The surface this nanobody is modelled to cover lies on a bacterial DUF4372 domain-containing protein. Helices supply a patch of valine, leucine and phenylalanine side chains, along with aspartates and a histidine. A strand adds a glutamate and an arginine, and loops contribute glycines and a lysine.

Here is the target: MIMPTKHTHFSESLLGFGGYLLKMINSKRTVDSLWNEYQKDLSRKNYTAKHNFDNFLLTLVFLHSVGAIEERGGGVVKCS

And here is the starting binder: QVQLVESGGGVVQPGRSLRLSCAASGFTFRAYALGWYRQAPGKQRELVASITALGGEKNYADSVKGRFTISRDNSKNTMYLQMNSLKPEDTAVYYCAKIDEVDSYEDYYWGQGTQVTVSS

Computed backbone of the complex, before any changes:
């Protein structure tokens, strides 16, 4: 993925990355553990879209805002 | 390394207000839930208020509900506790903490504390 430049491109990048992260949140996860697993997927080429930590956090804020995840005890869980 | 520095404590008369600050460094502040705890002499440390990272959801102990307000400013890496209508029972050392469900944060993620004394 090329760096998001404006509102439209950034939103599409968040949706794609959001779907990937939702698949990884299959139990309660800390933000750090989720980031570390994403970094492992990048290094192993199991996932190829590159995002910095800021975009990762914005994606989590987005997932929370649409009701896809909840915050529990300092971590995140997928909503049913 | 995680560092948390509390400030804003002091000696005040009952009914007055204080605002505590917690300056944080050594971690990505906006990614973590945070809390204020207090400990009076001879008592156990108790949670006063907490605020979540993503949604900013606030929780309060019953004894402070309606009088205290927790907030955070992610651009300044700072958490606040606005304490209104202070009572002698609020006298304690107040600590800020980074909340981590899987680890004890009481030994390694505490600040030094700030003394709040409410007396005439």

We number residues sequentially along each chain, without an antibody scheme. Every structure and outcome here comes from a computer prediction, and none from an experiment. Each step mutates the baseline, the best design so far.

## Step 1: position 52

We begin with tyrosine in place of Thr52, in the binder's CDR2 loop. The starting design has no reliable placement on the target, so its contacts are unknown. The mutation is predicted to be tolerated, but the placement remains uncertain and we keep threonine.

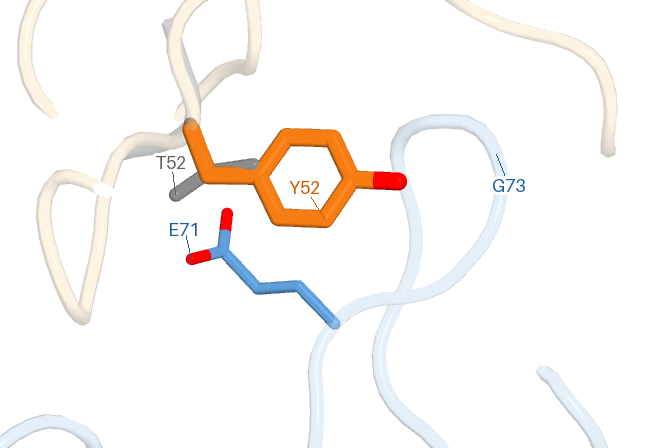
Tyrosine (orange) in place of Thr52 (gray), with target Glu71 and Gly73 (blue). These views use one predicted model apiece and draw its polar contacts as dashes; a bond that most other predictions lack is treated as absent in the text.

## Step 2: position 54

Next comes proline in place of Leu54, also in CDR2. It is expected to hurt. Proline may constrain the loop, though no dependable contacts support that inference.

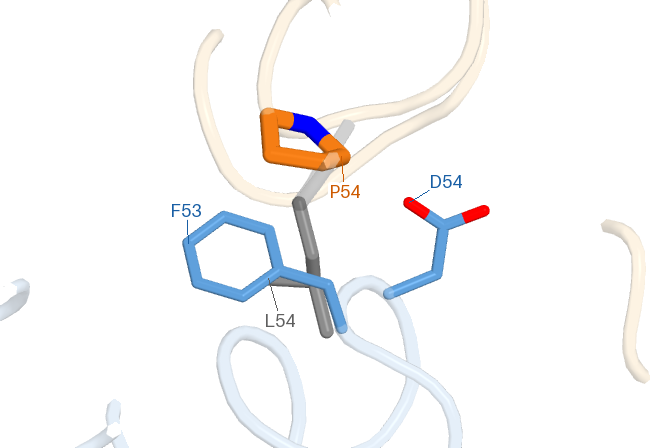
Proline in place of Leu54, overlaid in the new pose, with target Phe53 and Asp54.

## Step 3: position 30

In CDR1, asparagine in place of Arg30 removes a positive charge. The modelled interaction gets weaker, with no settled interface to explain why.

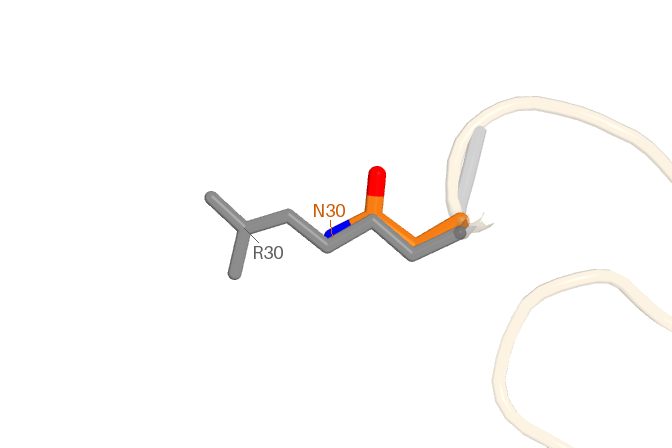
Asparagine in place of Arg30, overlaid in the new pose, with no target residue nearby.

## Step 4: position 101

Glutamine in place of Glu101 neutralizes a CDR3 side chain while preserving its size. This is a predicted loss, and the docking is still unresolved.

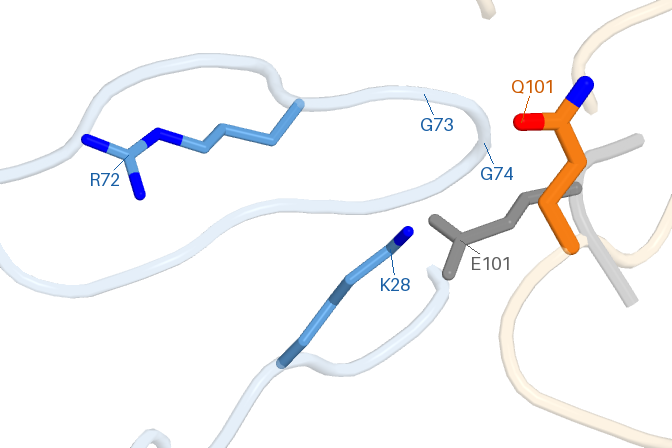
Glutamine in place of Glu101, with target Lys28, Arg72, Gly73 and Gly74.

## Step 5: positions 30 and 54

Now we pair tyrosine in place of Arg30 with histidine in place of Leu54. Together they are expected to reduce affinity, and we cannot separate their effects.

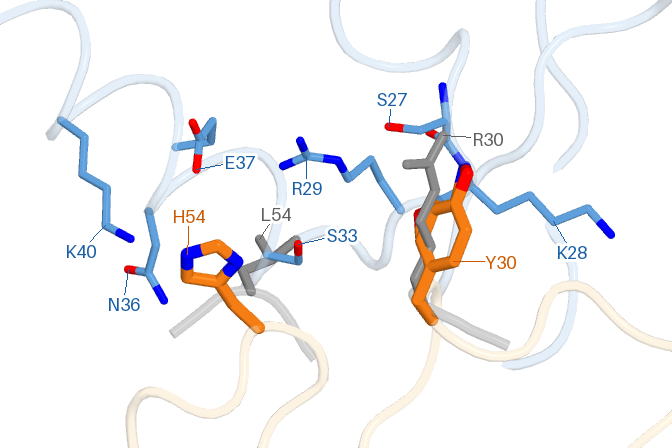
Tyrosine and histidine in place of Arg30 and Leu54, overlaid in the new pose, with target residues including Lys28, Arg29 and Glu37.

## Step 6: position 53

Phenylalanine in place of Ala53 adds a large ring to CDR2. It is predicted to be damaging, perhaps through its bulk, although the geometry is unreliable.

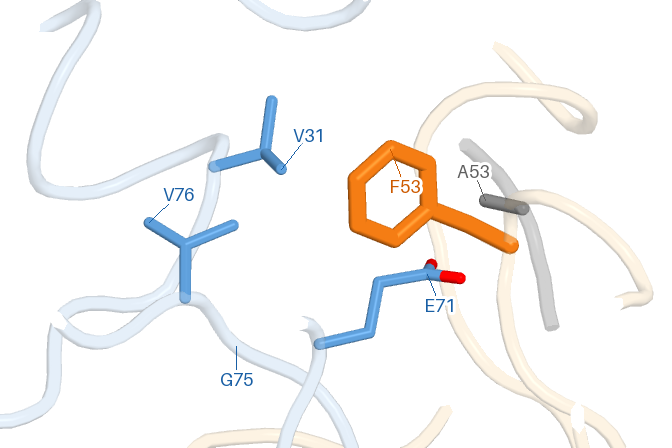
Phenylalanine in place of Ala53, with target Val31, Glu71, Gly75 and Val76.

## Step 7: position 99

In CDR3 we try tyrosine in place of Ile99. The modelled interaction weakens, for reasons this uncertain complex cannot reveal.

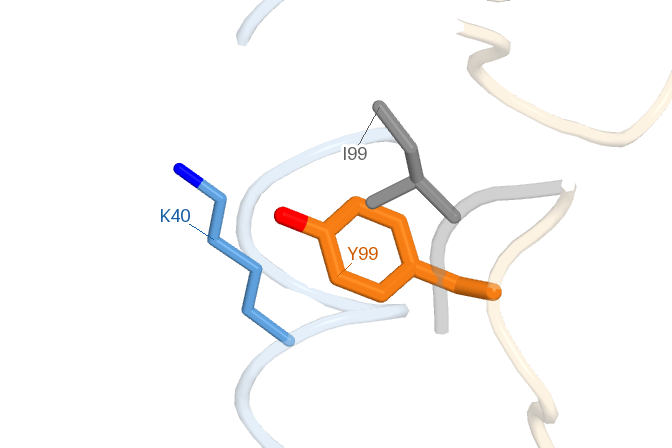
Tyrosine in place of Ile99, overlaid in the new pose, with target Lys40.

## Step 8: position 31

Glycine in place of Ala31 takes a methyl group from CDR1. This is expected to hurt, possibly by loosening the loop.

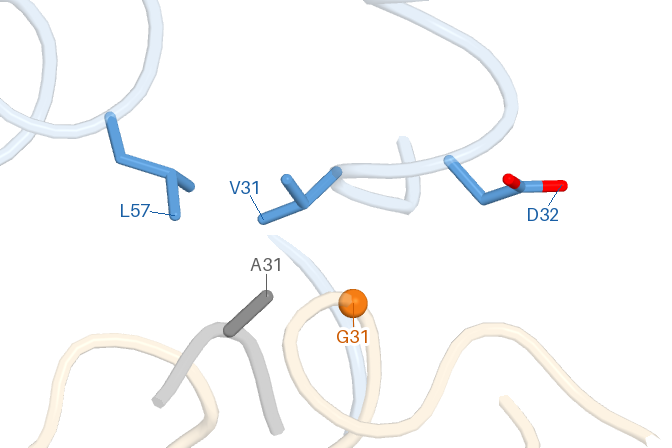
Glycine in place of Ala31, with target Val31, Asp32 and Leu57.

## Step 9: position 54

Methionine in place of Leu54 offers a more flexible hydrophobic chain. The result is a predicted loss, again without trustworthy contacts. Our baseline is still the starting design.

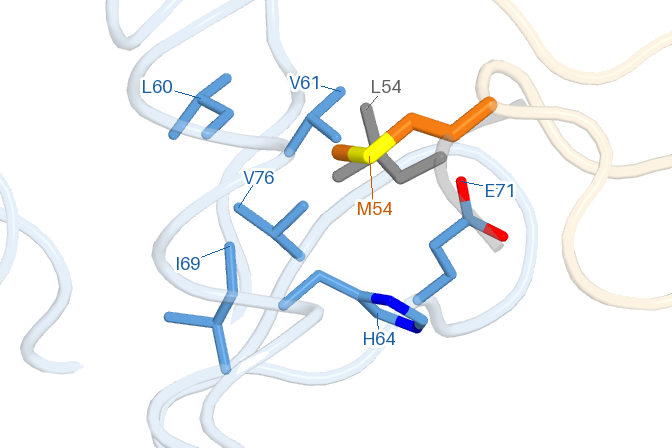
Methionine in place of Leu54, with target residues including Leu60, Val61, His64 and Glu71.

## Step 10: positions 56 and 100

We combine tyrosine in place of Gly56, in CDR2, with asparagine in place of Asp100, in CDR3. The pair is expected to enhance affinity, and both enter the baseline.

Now we can read an interface. Tyr56 rests against target His64 and Glu71, and hydrogen-bonds to Glu71 through its backbone. Asn100 makes no consistent contact. The added aromatic surface is a plausible cause, but removing the negative charge could also matter.

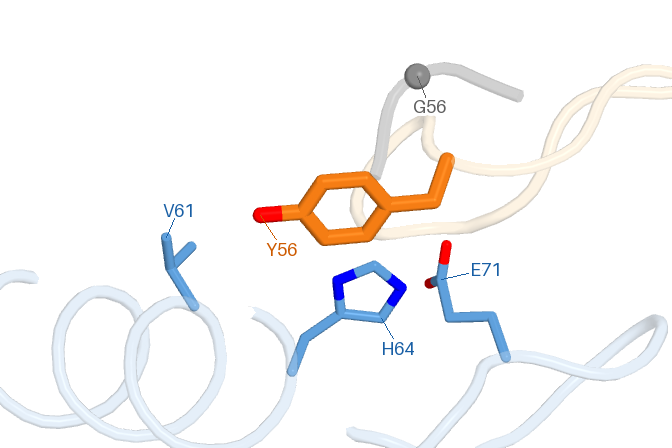
Tyrosine in place of Gly56, with target Val61, His64 and Glu71.

## Step 11: positions 31 and 101

Here we put asparagine in place of Ala31, which touches target Asp32, and histidine in place of Glu101, which has no stable partner. The predicted loss is large, and we keep neither. The binder no longer docks convincingly. Asparagine might crowd a close contact, but either mutation could be responsible.

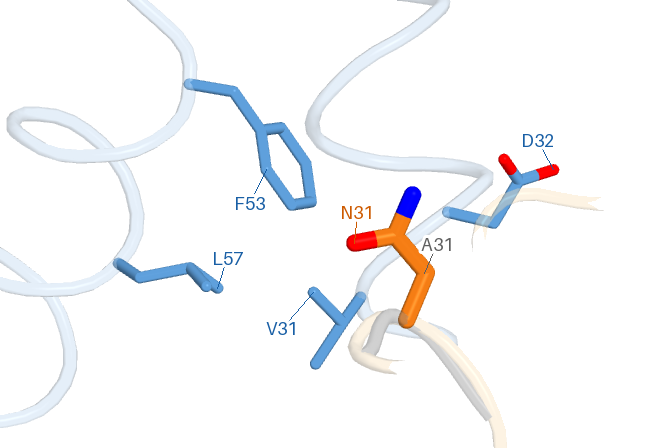
Asparagine in place of Ala31, overlaid in the earlier pose, with target Val31, Asp32, Phe53 and Leu57.

## Step 12: position 105

Proline in place of Tyr105 changes a CDR3 residue with no lasting hold on the target. It is predicted to be advantageous and joins the baseline. Proline has no regular partner either, and binder Val102 loses contact with target Lys28 and Thr30. The contacts do not explain the gain; perhaps proline steadies a useful loop shape.

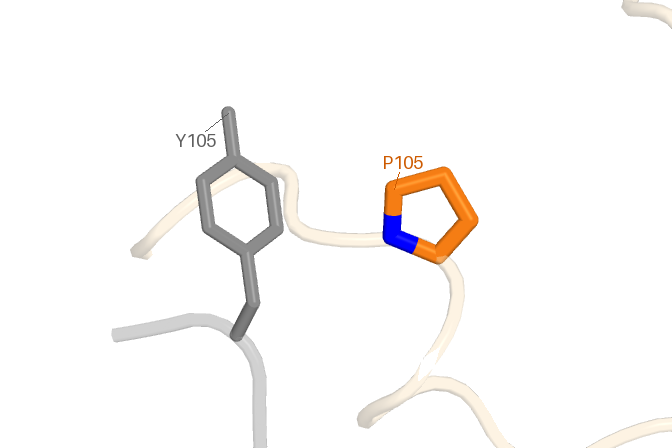
Proline in place of Tyr105, overlaid in the new pose, with no target residue nearby.

## Step 13: position 53

We return to phenylalanine in place of Ala53, whose backbone now hydrogen-bonds to target Glu71. The modelled interaction gets much weaker, so alanine stays. The variant has no reliable placement, and both attempts suggest there is too little room for a ring.

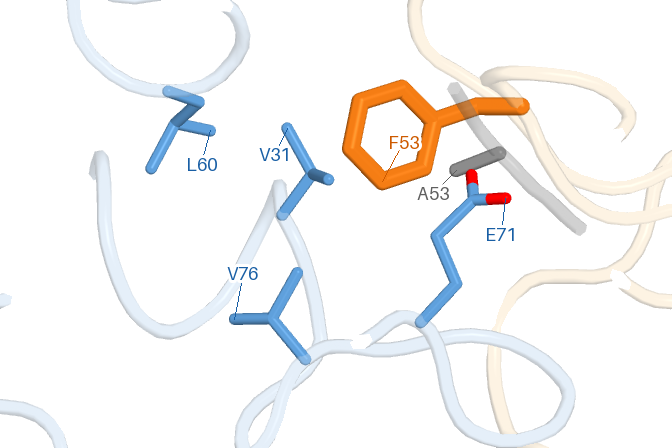
Phenylalanine in place of Ala53, with target Val31, Leu60, Glu71 and Val76.

## Step 14: position 55

What about phenylalanine in place of Gly55, another backbone partner of target Glu71? It is expected to reduce affinity, and we retain glycine. The backbone bond survives and the ring meets target Val61, His64 and Glu71, but binder Tyr56 loses its hold on the latter two. Apparently the neighbouring rings compete for one surface.

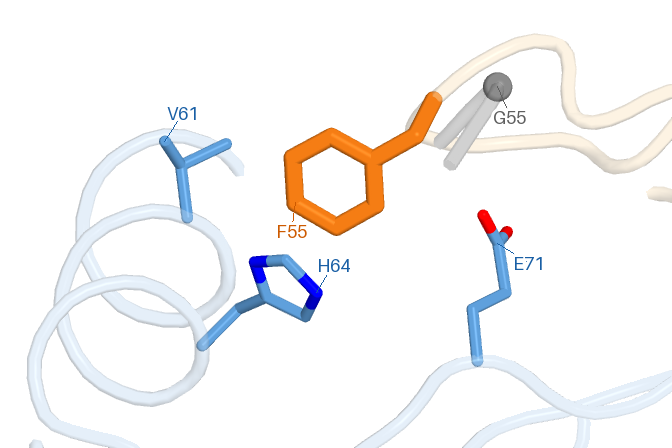
Phenylalanine in place of Gly55, with target Val61, His64 and Glu71.

## Step 15: position 54

Next is isoleucine in place of Leu54, which lies against target Glu71 and bonds to it through the backbone. This is predicted to be very damaging, so leucine remains.

Isoleucine keeps those contacts and also reaches target Val31, Leu60, Val61 and His64. However, binder Tyr56 loses its contacts, while binder Glu57 hydrogen-bonds to His64 and approaches the like-charged Glu71. Branching beside the backbone may rearrange the loop. Given the earlier predicted losses with proline and methionine, leucine's particular shape seems to matter.

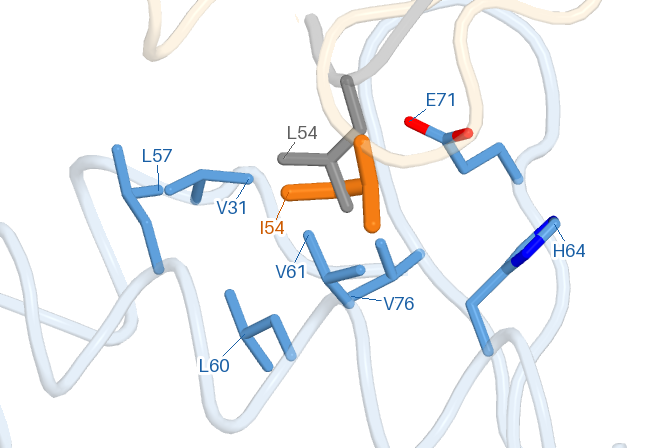
Isoleucine in place of Leu54, with target residues including Val31, Leu60, Val61, His64 and Glu71.

## Step 16: position 32

In CDR1 we put lysine in place of Tyr32, which touches and hydrogen-bonds to the target's Asp32. The predicted gain is large, and we carry lysine forward.

Lys32 keeps the packing and forms a salt bridge with that aspartate. Binder Ala31 gains a backbone-to-backbone hydrogen bond with it too, binder Ala33 meets target Gly74, and binder Glu57 bonds to the backbone of target Gly73. A slimmer side chain with complementary charge probably lets both loops seat more closely.

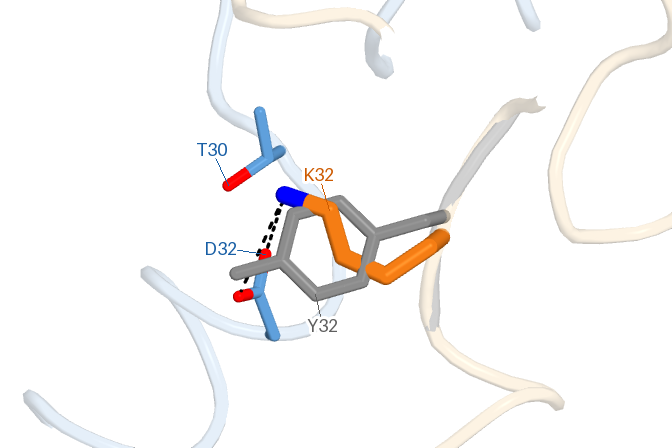
Lysine in place of Tyr32, with target Thr30 and Asp32.

## Step 17: position 57

Valine in place of Glu57 removes the CDR2 side chain that bonds to target Gly73. Predicted affinity is essentially unchanged, and the baseline stands. Valine leans on target Glu71 instead, so new packing may offset the lost bond.

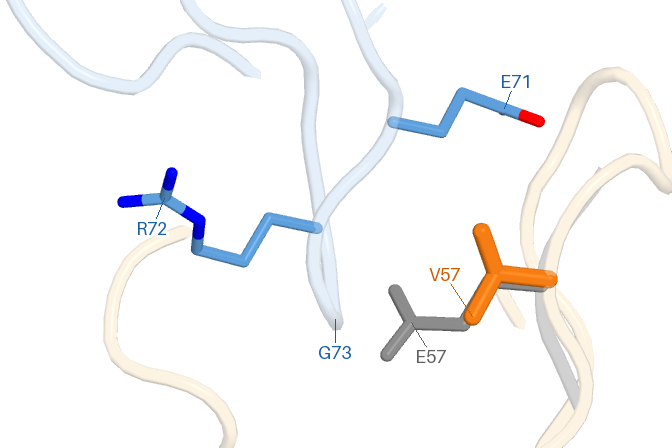
Valine in place of Glu57, with target Glu71, Arg72 and Gly73.

## Step 18: position 52

Now consider glutamate in place of Thr52, which contacts and hydrogen-bonds to target Glu71. It is expected to hurt badly, and threonine stays. The docking becomes uncertain. Repulsion between the glutamates is a likely reason, since uncharged tyrosine is tolerated here, albeit in the poorly placed starting design.

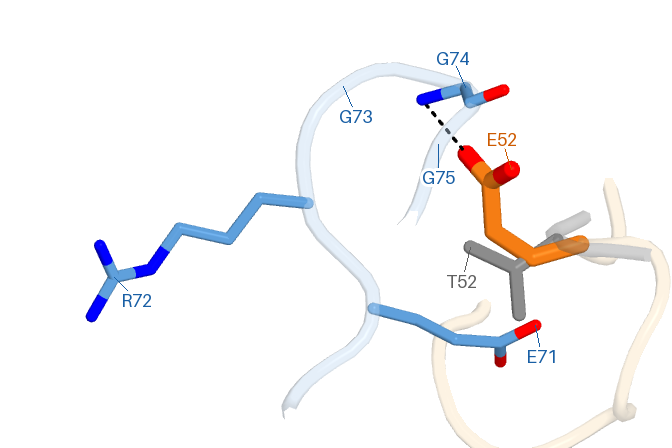
Glutamate in place of Thr52, with target Glu71 through Gly75.

## Step 19: positions 33 and 56

We pair glycine in place of Ala33, the CDR1 residue touching target Gly74, with histidine in place of Tyr56, which lies against target His64 and Glu71. The modelled interaction gets weaker, and neither is kept.

His56 preserves tyrosine's contacts and adds a hydrogen bond to Glu71. Gly33, though, only grazes target Gly73, and binder Glu57 loses its bond there. Looser packing may outweigh the new bond, but neither mutation is tested alone.

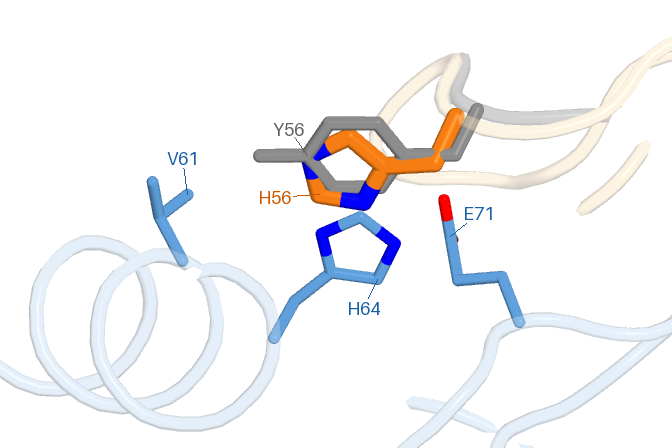
Histidine in place of Tyr56, with target Val61, His64 and Glu71.

## What this target wants

The best design carries Lys32, Tyr56, Asn100 and Pro105. Its interface is confidently modelled, and it is predicted to bind far better than the start.

Here is its sequence: QVQLVESGGGVVQPGRSLRLSCAASGFTFRAKALGWYRQAPGKQRELVASITALGYEKNYADSVKGRFTISRDNSKNTMYLQMNSLKPEDTAVYYCAKINEVDSPEDYYWGQGTQVTVSS

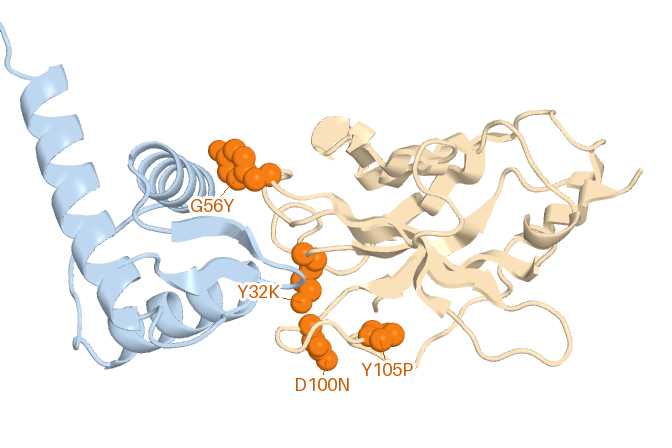
The final complex, with the target pale blue, the binder pale orange and the mutated side chains as orange spheres.

The predictions favor a CDR2 that cradles target Glu71, with hydrogen bonds from Thr52 and the backbone of residues 53 to 56. They prefer small residues at 53 and 55, leucine at 54 against target Leu60, and an aromatic ring at 56 against target His64. Position 57 accepts glutamate or valine.

In CDR1, they favor positive charges facing the target's aspartates: Lys32 with Asp32, and Arg30 with Asp54. Binder Thr28, Arg30 and Ala31 cover target Phe53, while Ala33 joins CDR3's Ile99 against target Gly74. CDR3 also pairs Asp103 with target Lys28, and seems to benefit indirectly from proline at 105.

The predictions argue against negative charge at 52, bulky rings at 53 or 55, and replacing Leu54. Extra hydrophobic contacts are not expected to help when they come at the cost of Tyr56's place on the target.